# Reshaping a minibinder against a Timeless N-terminal domain-containing protein

The starting design is an 85-residue minibinder that lays its third and fourth helices, and the loop after them, against a Timeless N-terminal domain-containing protein from Strongyloidea.

Starting binder: MTAIEKFKVKVDKAAEARDADALLEVAQQMLDYIQASKDTSELMQVKKDDIAQAHEEVQEAKEEGNVKFMIELAQDQVEILNQGQ

Target, possibly one domain of the full protein: MLSVSDKMEVIVQGTISALGYLEDGVYYQEPDCFETIRDLIRFLRTDSRNLLARKICGERNIIVNDLIPIIKSDNLKEKMFDITLRLLANLTQPAIVSLQGKQPEDRDEWQTFWLLEENLRRAKLAFADVRFFAVLKEKLEKYFLHTVSHSFLQLFIGHLHLHC

Structure prediction before any mutation:
Amino acid sequence: MLSVSDKMEVIVQGTISALGYLEDGVYYQEPDCFETIRDLIRFLRTDSRNLLARKICGERNIIVNDLIPIIKSDNLKEKMFDITLRLLANLTQPAIVSLQGKQPEDRDEWQTFWLLEENLRRAKLAFADVRFFAVLKEKLEKYFLHTVSHSFLQLFIGHLHLHC
Amino acid sequence: MTAIEKFKVKVDKAAEARDADALLEVAQQMLDYIQASKDTSELMQVKKDDIAQAHEEVQEAKEEGNVKFMIELAQDQVEILNQGQ
């Protein structure tokens, strides 16, 4: 019999698998990709599933494998661009924000903190490697966006100063 | 009774009645509530963004006639308001 945690992990893994796949530089969205991203955002913004969903998103490296390719897609619909950007912003918030401002106290909590910080570090390196923010800046100017979160704006500003 | 406890009661009542208009109204009230906060911390900004996003989703769910999803989204808003309490 699966525990509640094991059942939730299966649900989160299954949701992530429903995004789509990248092949030969082209991203193929599953039919429900929009709803899948919406569901992931819901997991990430509620306390009951937040840390588990962030850990699995990091393990699956969805920023590199899915979200960046979606954003770079030709003829991307504005609504799809917007919701993907919201997921990216959520996944790139500081670890202390994901921990609700509570400093880690024991080994397990510190391990979670460092995992989340490592996920953020990898995302920043990936953005720099593919010059992602140049593409994003062009699209932001094109789409008159009003949905950029504070955390994502900080990452965007930080990238403009990043040289690695 | 705190404001957040009052919102939970309103959400529960609207959910029991499956009242889409009441669900959207309380979702708007929760948005107005959090946006009135003068707290400039990063944690508060994330809460404000999450509440605003959920409110947009409540509006879209109402346009689609999806009351069940509206209930879930309004309940999400209450949970977000409780974060860090």
């Amino acid at each position: 019999m699966l525990s509640v945690s094991d059942k939730m992990e299966v649900i989160v893994q299954g949701t992530i698998s429903a995004l789509g796949y990248l092949e030969d530089g082209v991203y193929y969205q599953e039919p429900d990709c929009f709803e899948t991203i919406r569901d992931l955002i819901r997991f990430l913004r509620t306390d009951s599933r937040n840390l588990l969903a962030r850990k699995i998103c990091g393990e699956r490296n969805i920023i590199v494998n899915d979200l960046i390719p979606i954003i770079k897609s030709d003829n991307l619909k504005e609504k799809m661009f917007d919701i993907t950007l919201r997921l990216l912003a959520n996944l790139t918030q500081p670890a202390i924000v994901s921990l609700q401002g509570k400093q880690p106290e024991d080994r397990d909590e510190w391990q979670t903190f460092w995992l989340l910080e490592e996920n953020l570090r990898r995302a920043k390196l990936a953005f720099a490697d593919v010059r992602f923010f140049a593409v994003l800046k062009e699209k932001l100017e094109k789409y008159f966006l009003h949905t950029v979160s504070h955390s994502f704006l900080q990452l965007f500003i930080g990238h403009l100063h990043l040289h690695c | 009774m705190t404001a957040i406890e009052k919102f939970k009661v309103k959400v529960d009542k609207a959910a029991e009645a499956r009242d889409a208009d009441a669900l959207l109204e309380v979702a708007q009230q929760m948005l107005d509530y959090i946006q009135a906060s003068k707290d400039t911390s990063e944690l508060m900004q994330v809460k404000k963004d999450d509440i605003a996003q959920a409110h947009e989703e409540v509006q879209e769910a109402k346009e689609e006639g999806n009351v069940k999803f509206m209930i879930e989204l309004a309940q999400d808003q209450v949970e977000i308001l409780n974060q860090g309490q």

On binder helix 3, E42, L43 and V46 meet a patch formed by target P94, V97 and Q100, while D50, Q53, E56 and E57 face target R45 and R86. Helix 4 runs along target R38, R42, R45, T46 and D47. The complexes described here are computer models, and every binding outcome is a prediction drawn from them, not a measurement.

All swaps are in the binder. Each design is built on and compared with the baseline, the best design so far.

## Around target R45

Design 1. What follows from E60→Y with Q83→R? Binder E60 has no steady partner, while Q83 hydrogen-bonds to the backbone of target R45 and rests against target D47 and Q100.

Result: The predicted effect is neutral, and the baseline stays. Y60 finds no partner either, and R83 keeps the backbone bond, which may explain the tie. Elsewhere, binder E79 gains a hydrogen bond to target S48, and D76 loses its salt bridge to target R45.

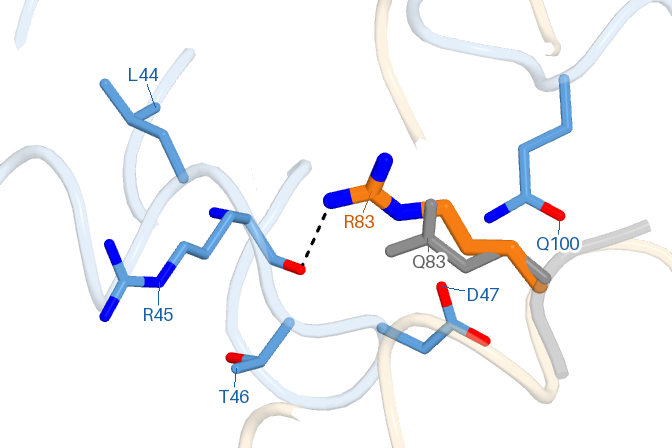
Q83→R near target R45, D47 and Q100, with the old side chain gray, the new one orange and target residues blue. The close-ups each come from a single predicted structure, whose polar contacts are dashed; the text counts only contacts that most of the models share.

Design 2. Binder E57 forms a salt bridge with target R45, and E60 has no steady contact. How do E57→I and E60→L fare together?

Result: The design is expected to be a weaker binder and is dropped. It has no reliable modelled placement, so new contacts cannot be read. Losing the charge pair is a plausible cause, though the two swaps are not separated.

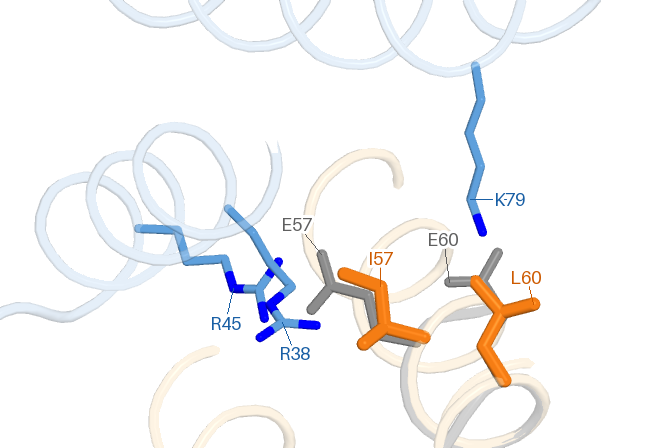
E57→I and E60→L laid onto the earlier pose, with target R38, R45 and K79.

Design 3. Binder D50, on helix 3, lies against target R45. What does D50→N do?

Result: The modelled interface improves greatly, and N50 enters the baseline. Asparagine touches the same arginine, so the contacts do not explain the gain. A neutral amide may be cheaper to shield from water than a carboxylate of similar size.

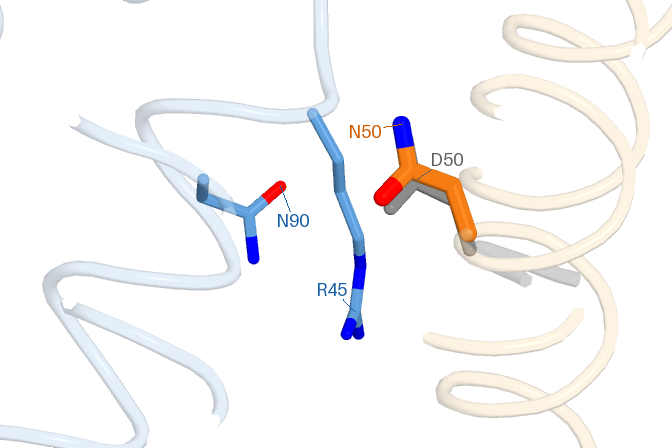
D50→N beside target R45 and N90.

Design 4. On helix 4, binder I80 also leans on target R45. What happens with I80→M?

Result: Predicted binding is about the same, so I80 stays. Methionine reaches target R45 and T46, binder L43 picks up target V97, and D76 loses its bridge to target R45. Either nonpolar side chain seems able to cover the arginine's hydrocarbon stem.

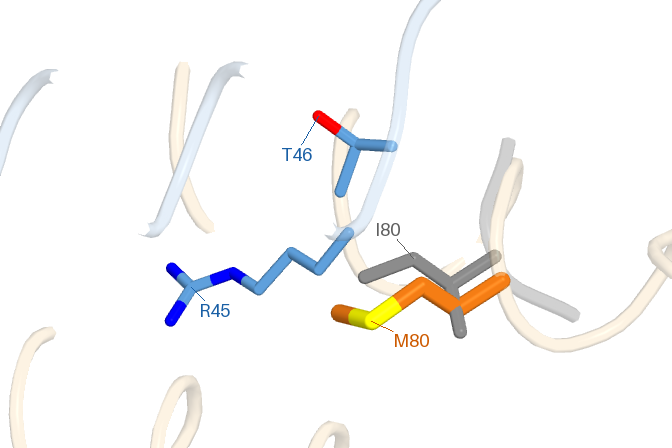
I80→M beside target R45 and T46.

Design 5. In the binder's final loop, Q83 hydrogen-bonds to target D47 and the R45 backbone, and touches target Q100. What is the effect of Q83→H?

Result: The predicted effect is negative, and Q83 is kept. Histidine sits against target T46, D47 and Q100, retaining the D47 bond but not the backbone one, while binder L43 adds target V97. These changes alone do not settle why it does worse.

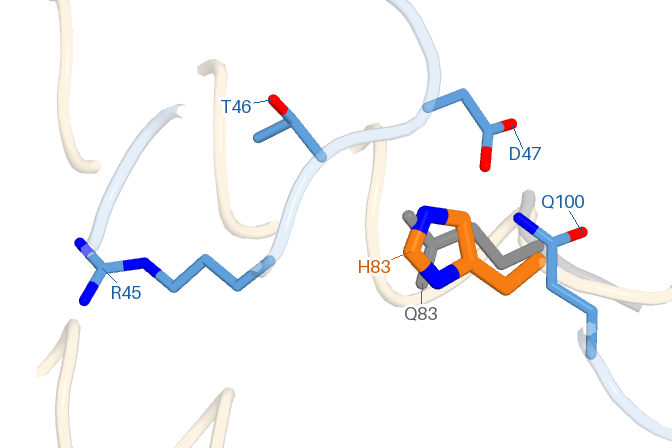
Q83→H among target R45, T46, D47 and Q100.

Design 6. What if binder E57, the salt-bridge partner of target R45, is changed alone by E57→Y?

Result: The modelled interface deteriorates sharply, and the swap is discarded. Again no dependable pose emerges. Both isoleucine and tyrosine remove the negative charge, suggesting that this arginine-rich surface favors an acid here.

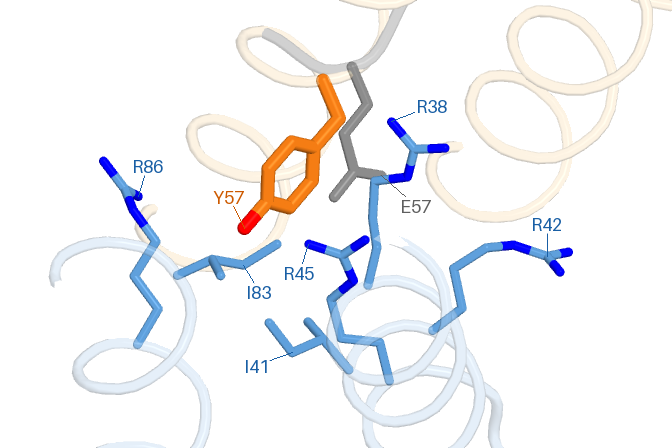
E57→Y with target R38, R42, R45 and R86.

## The target surface from R86 to K102

Design 7. Binder G84, in the final loop, hydrogen-bonds through its backbone to target Q100. How does G84→D fare?

Result: A weaker binder is expected, so glycine stays. Aspartate only grazes target Q100 and K102. Binder E79 gains hydrogen bonds to target S48, while E42 leaves target P94. Glycine's flexibility probably helps the loop present its backbone to the target.

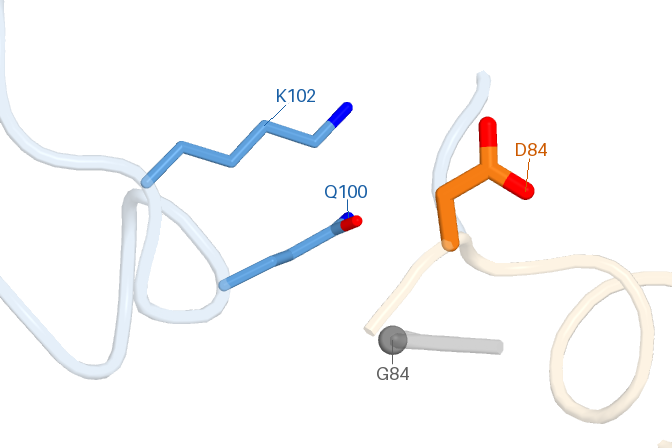
G84→D near target Q100 and K102.

Design 8. Binder E42, on helix 3, touches target P94 and V97 and hydrogen-bonds to target H159. What comes of E42→H?

Result: The modelled interface holds level, and E42 remains. Histidine rests on all three residues without the hydrogen bond, and binder D49 gains contact with target F152. The acid appears dispensable here.

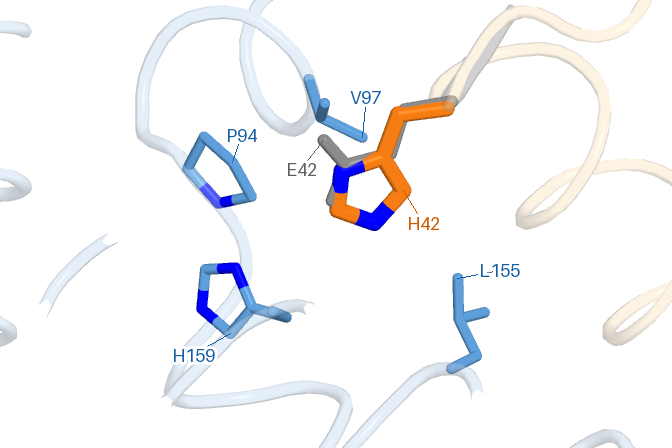
E42→H with target P94, V97, L155 and H159.

Design 9. Binder Q53 lies against target R86. What does Q53→D change?

Result: The predicted effect is negligible, and the swap is not kept. Aspartate holds the contact and adds a salt bridge to target R86. The cost of stripping water from the charges may cancel their attraction.

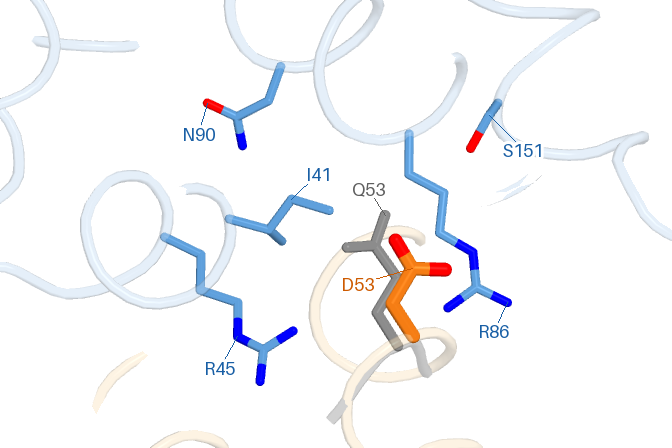
Q53→D with target R45, R86 and N90.

Design 10. Binder L43 and Q83 both touch target Q100, and Q83 also bonds to target D47 and the R45 backbone. What do L43→Q and Q83→Y do together?

Result: Expected binding is essentially unchanged, as is the baseline. Q43 stays against target Q100 and adds a backbone-to-backbone hydrogen bond, while Y83 touches target D47 and Q100 without hydrogen bonds. Binder E56 and D76 lose their bridges to target R86 and R45, respectively, but E79 escapes the like charge of target D47 and bonds to the target S48 backbone. Gains and losses may balance.

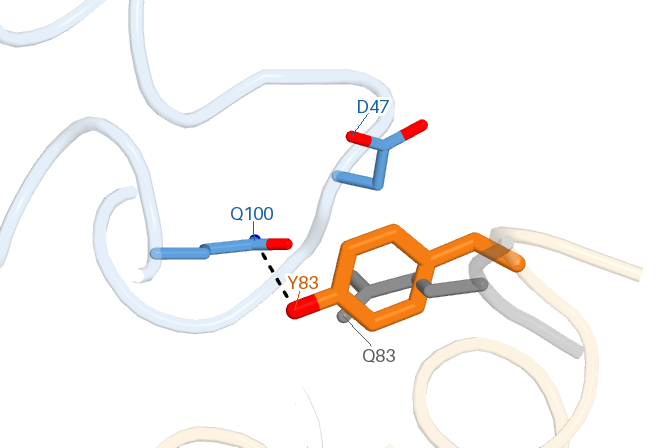
Q83→Y near target D47 and Q100, with the old binder laid onto the new pose.

Design 11. Binder V46 nestles against target V97. How does the interface respond to V46→L?

Result: It deteriorates in the model, and valine is retained. Leucine merely brushes target Q93 and V97, and binder E42 loses target P94. The longer side chain makes poorer contact, suggesting that shape matters more here than nonpolar bulk.

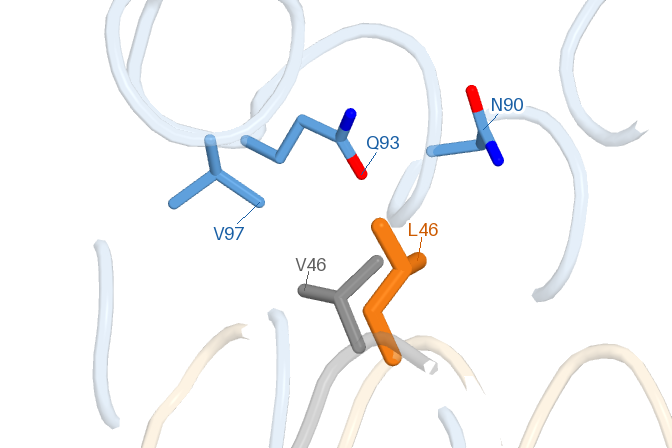
V46→L with target N90, Q93 and V97.

## Target F152, L155 and the flanking patches

Design 12. Binder D49, on helix 3, rests on target L155. What follows from D49→Q?

Result: The predicted effect is positive, and Q49 joins the baseline. Glutamine only skims target Q93 and L155, but binder V46 now touches target Q93 and N50 hydrogen-bonds to it. Binder E42 trades target V97 for I96, D76 loses its bridge to target R45, and Q83 leaves target Q100. Removing a charge beside a leucine may help, as may the neighbors' new contacts.

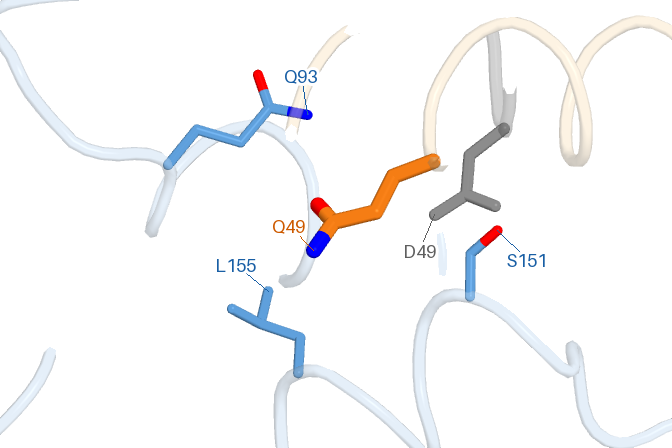
D49→Q with target Q93, S151 and L155.

Design 13. Binder Q53 now hydrogen-bonds to target N90, while E79, on helix 4, touches target T46 and bonds to the target D47 backbone. What happens with Q53→E plus E79→I?

Result: This is expected to be a much stronger binder, and both swaps are carried forward. E53 lies against target R86 and F152, and I79 against target T46. Binder D76 regains its bridge to target R45 and touches T46, and Q83 returns to target Q100. Binder E42 gives up target P94 and I96, and V46 leaves target Q93. An acid plausibly suits the arginine, and isoleucine the threonine's methyl group, but neither swap can be credited alone.

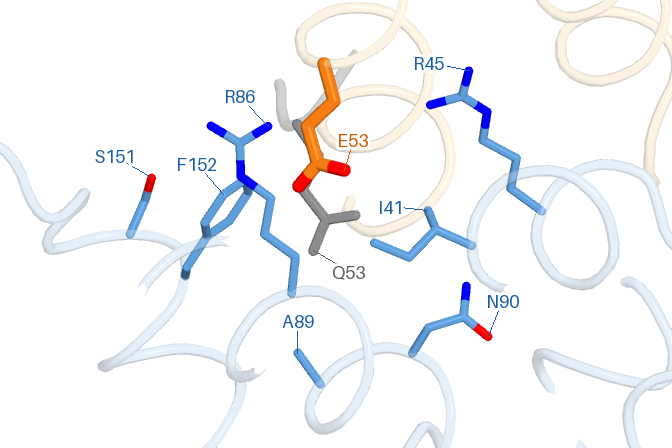
Q53→E with target R45, R86, N90 and F152.

## Target V97 and Q100, across to R42 and R45

Design 14. Binder E42 now makes only glancing contact with target P94 and V97. What does reversing its charge with E42→R do?

Result: The prediction hardly moves, so E42 stays. Arginine lightly touches the same pair, plus target G158, H159 and H161. With glutamate, histidine and arginine faring alike, this position probably contributes little.

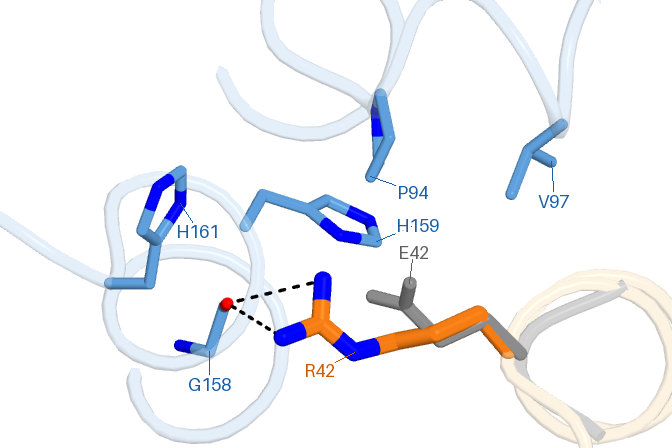
E42→R with target P94, V97, G158, H159 and H161.

Design 15. Binder L43 touches target Q100, while D76 bridges target R42 and R45 and rests on T46. How do L43→F and D76→Y fare?

Result: The predicted effect is strongly negative, and neither swap is kept. The binder shifts, with F43 on target V97 and G101 and Y76 on target R45. Binder N50, F69 and I79 lose target R45, R38 and T46, respectively. Replacing an acid between two arginines with a bulky ring is a likely cause, though F43 may share the blame.

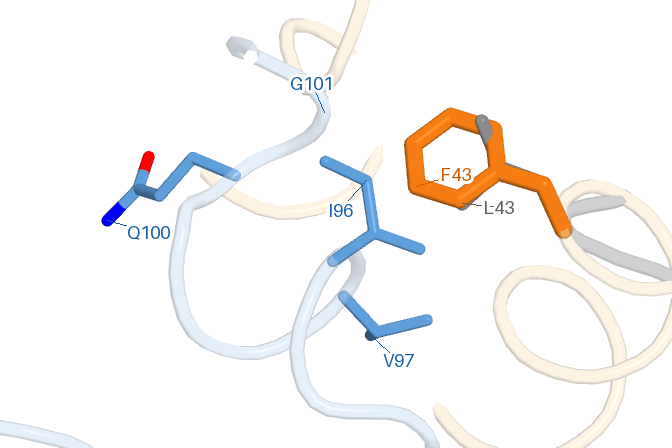
L43→F with target I96, V97, Q100 and G101, the old binder laid onto the new pose.

Design 16. Binder Q83 bonds to the target R45 backbone and touches target Q100. What is the effect of Q83→M?

Result: The modelled interface is about as good as before, and the baseline stands. Methionine lies against target T46 and Q100 without the hydrogen bond, so that bond appears replaceable by packing.

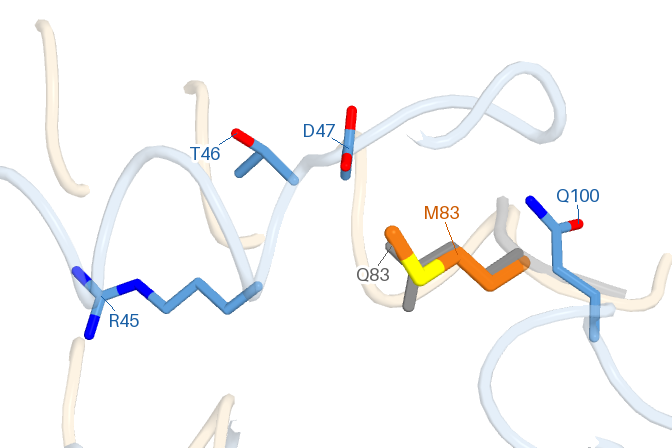
Q83→M among target R45, T46, D47 and Q100.

Design 17. Binder V46 sits on target V97, and N50 on target R45. What comes of lengthening both with V46→L and N50→Q?

Result: Binding is predicted to weaken, and both swaps are dropped. Leucine again only grazes target Q93 and V97, Q50 keeps target R45, and binder E57 gains a bridge to target R86. Since V46→L was unfavorable alone, it may account for the loss, leaving the effect of Q50 uncertain.

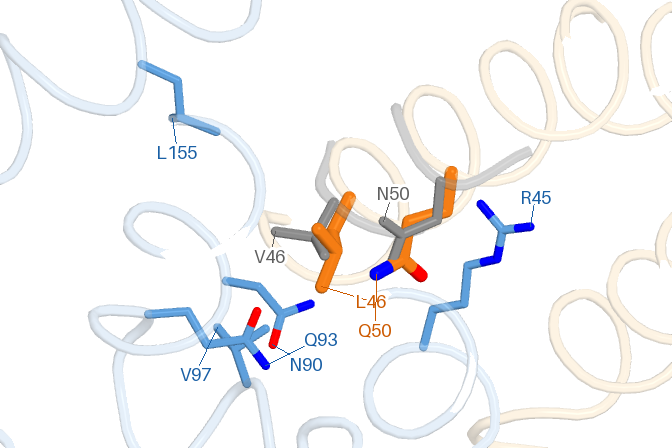
V46→L and N50→Q with target R45, N90, Q93 and V97.

## The whole interface

The best overall is design 13, which carries D49→Q, D50→N, Q53→E and E79→I. Its interface is modelled with confidence, and it is expected to be a far stronger binder than the start.

Final binder: MTAIEKFKVKVDKAAEARDADALLEVAQQMLDYIQASKDTSELMQVKKQNIAEAHEEVQEAKEEGNVKFMIELAQDQVIILNQGQ

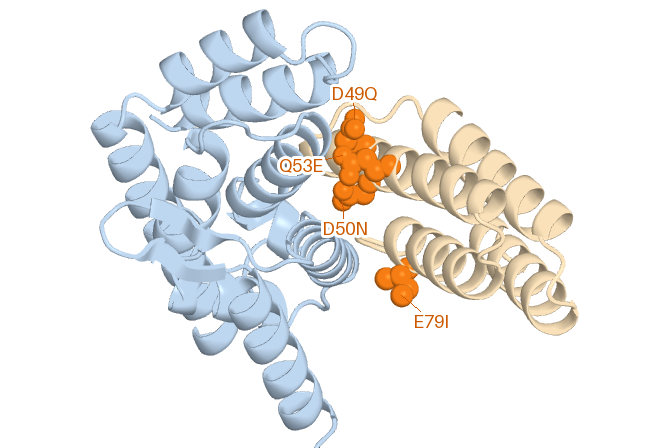
The final complex, with the target pale blue, the binder pale orange and side chains that differ from the start as orange spheres.

The predictions favor acids facing the target's arginines: binder E56 for target R86, E57 for target R45, E72 for target R42, and D76 for both target R42 and R45. Nonpolar packing surrounds these pairs, with binder F69 on target R38 and R42, I80 on target R45, and a compact V46 on target V97.

They do not favor acids everywhere. Neutral amides do better than aspartate at binder 49, near target F152 and L155, and especially at 50, against target R45. Glutamate at 53 and isoleucine at 79 are favored as a pair, and glycine at 84 keeps a backbone bond to target Q100. Binder position 42 is tolerant, and 83 accepts several side chains, though histidine does worse.

The models argue against uncharged, bulky replacements at binder 57 and probably 76, leucine at 46, and aspartate at 84. They also suggest that an added salt bridge or hydrogen bond does not by itself improve this interface.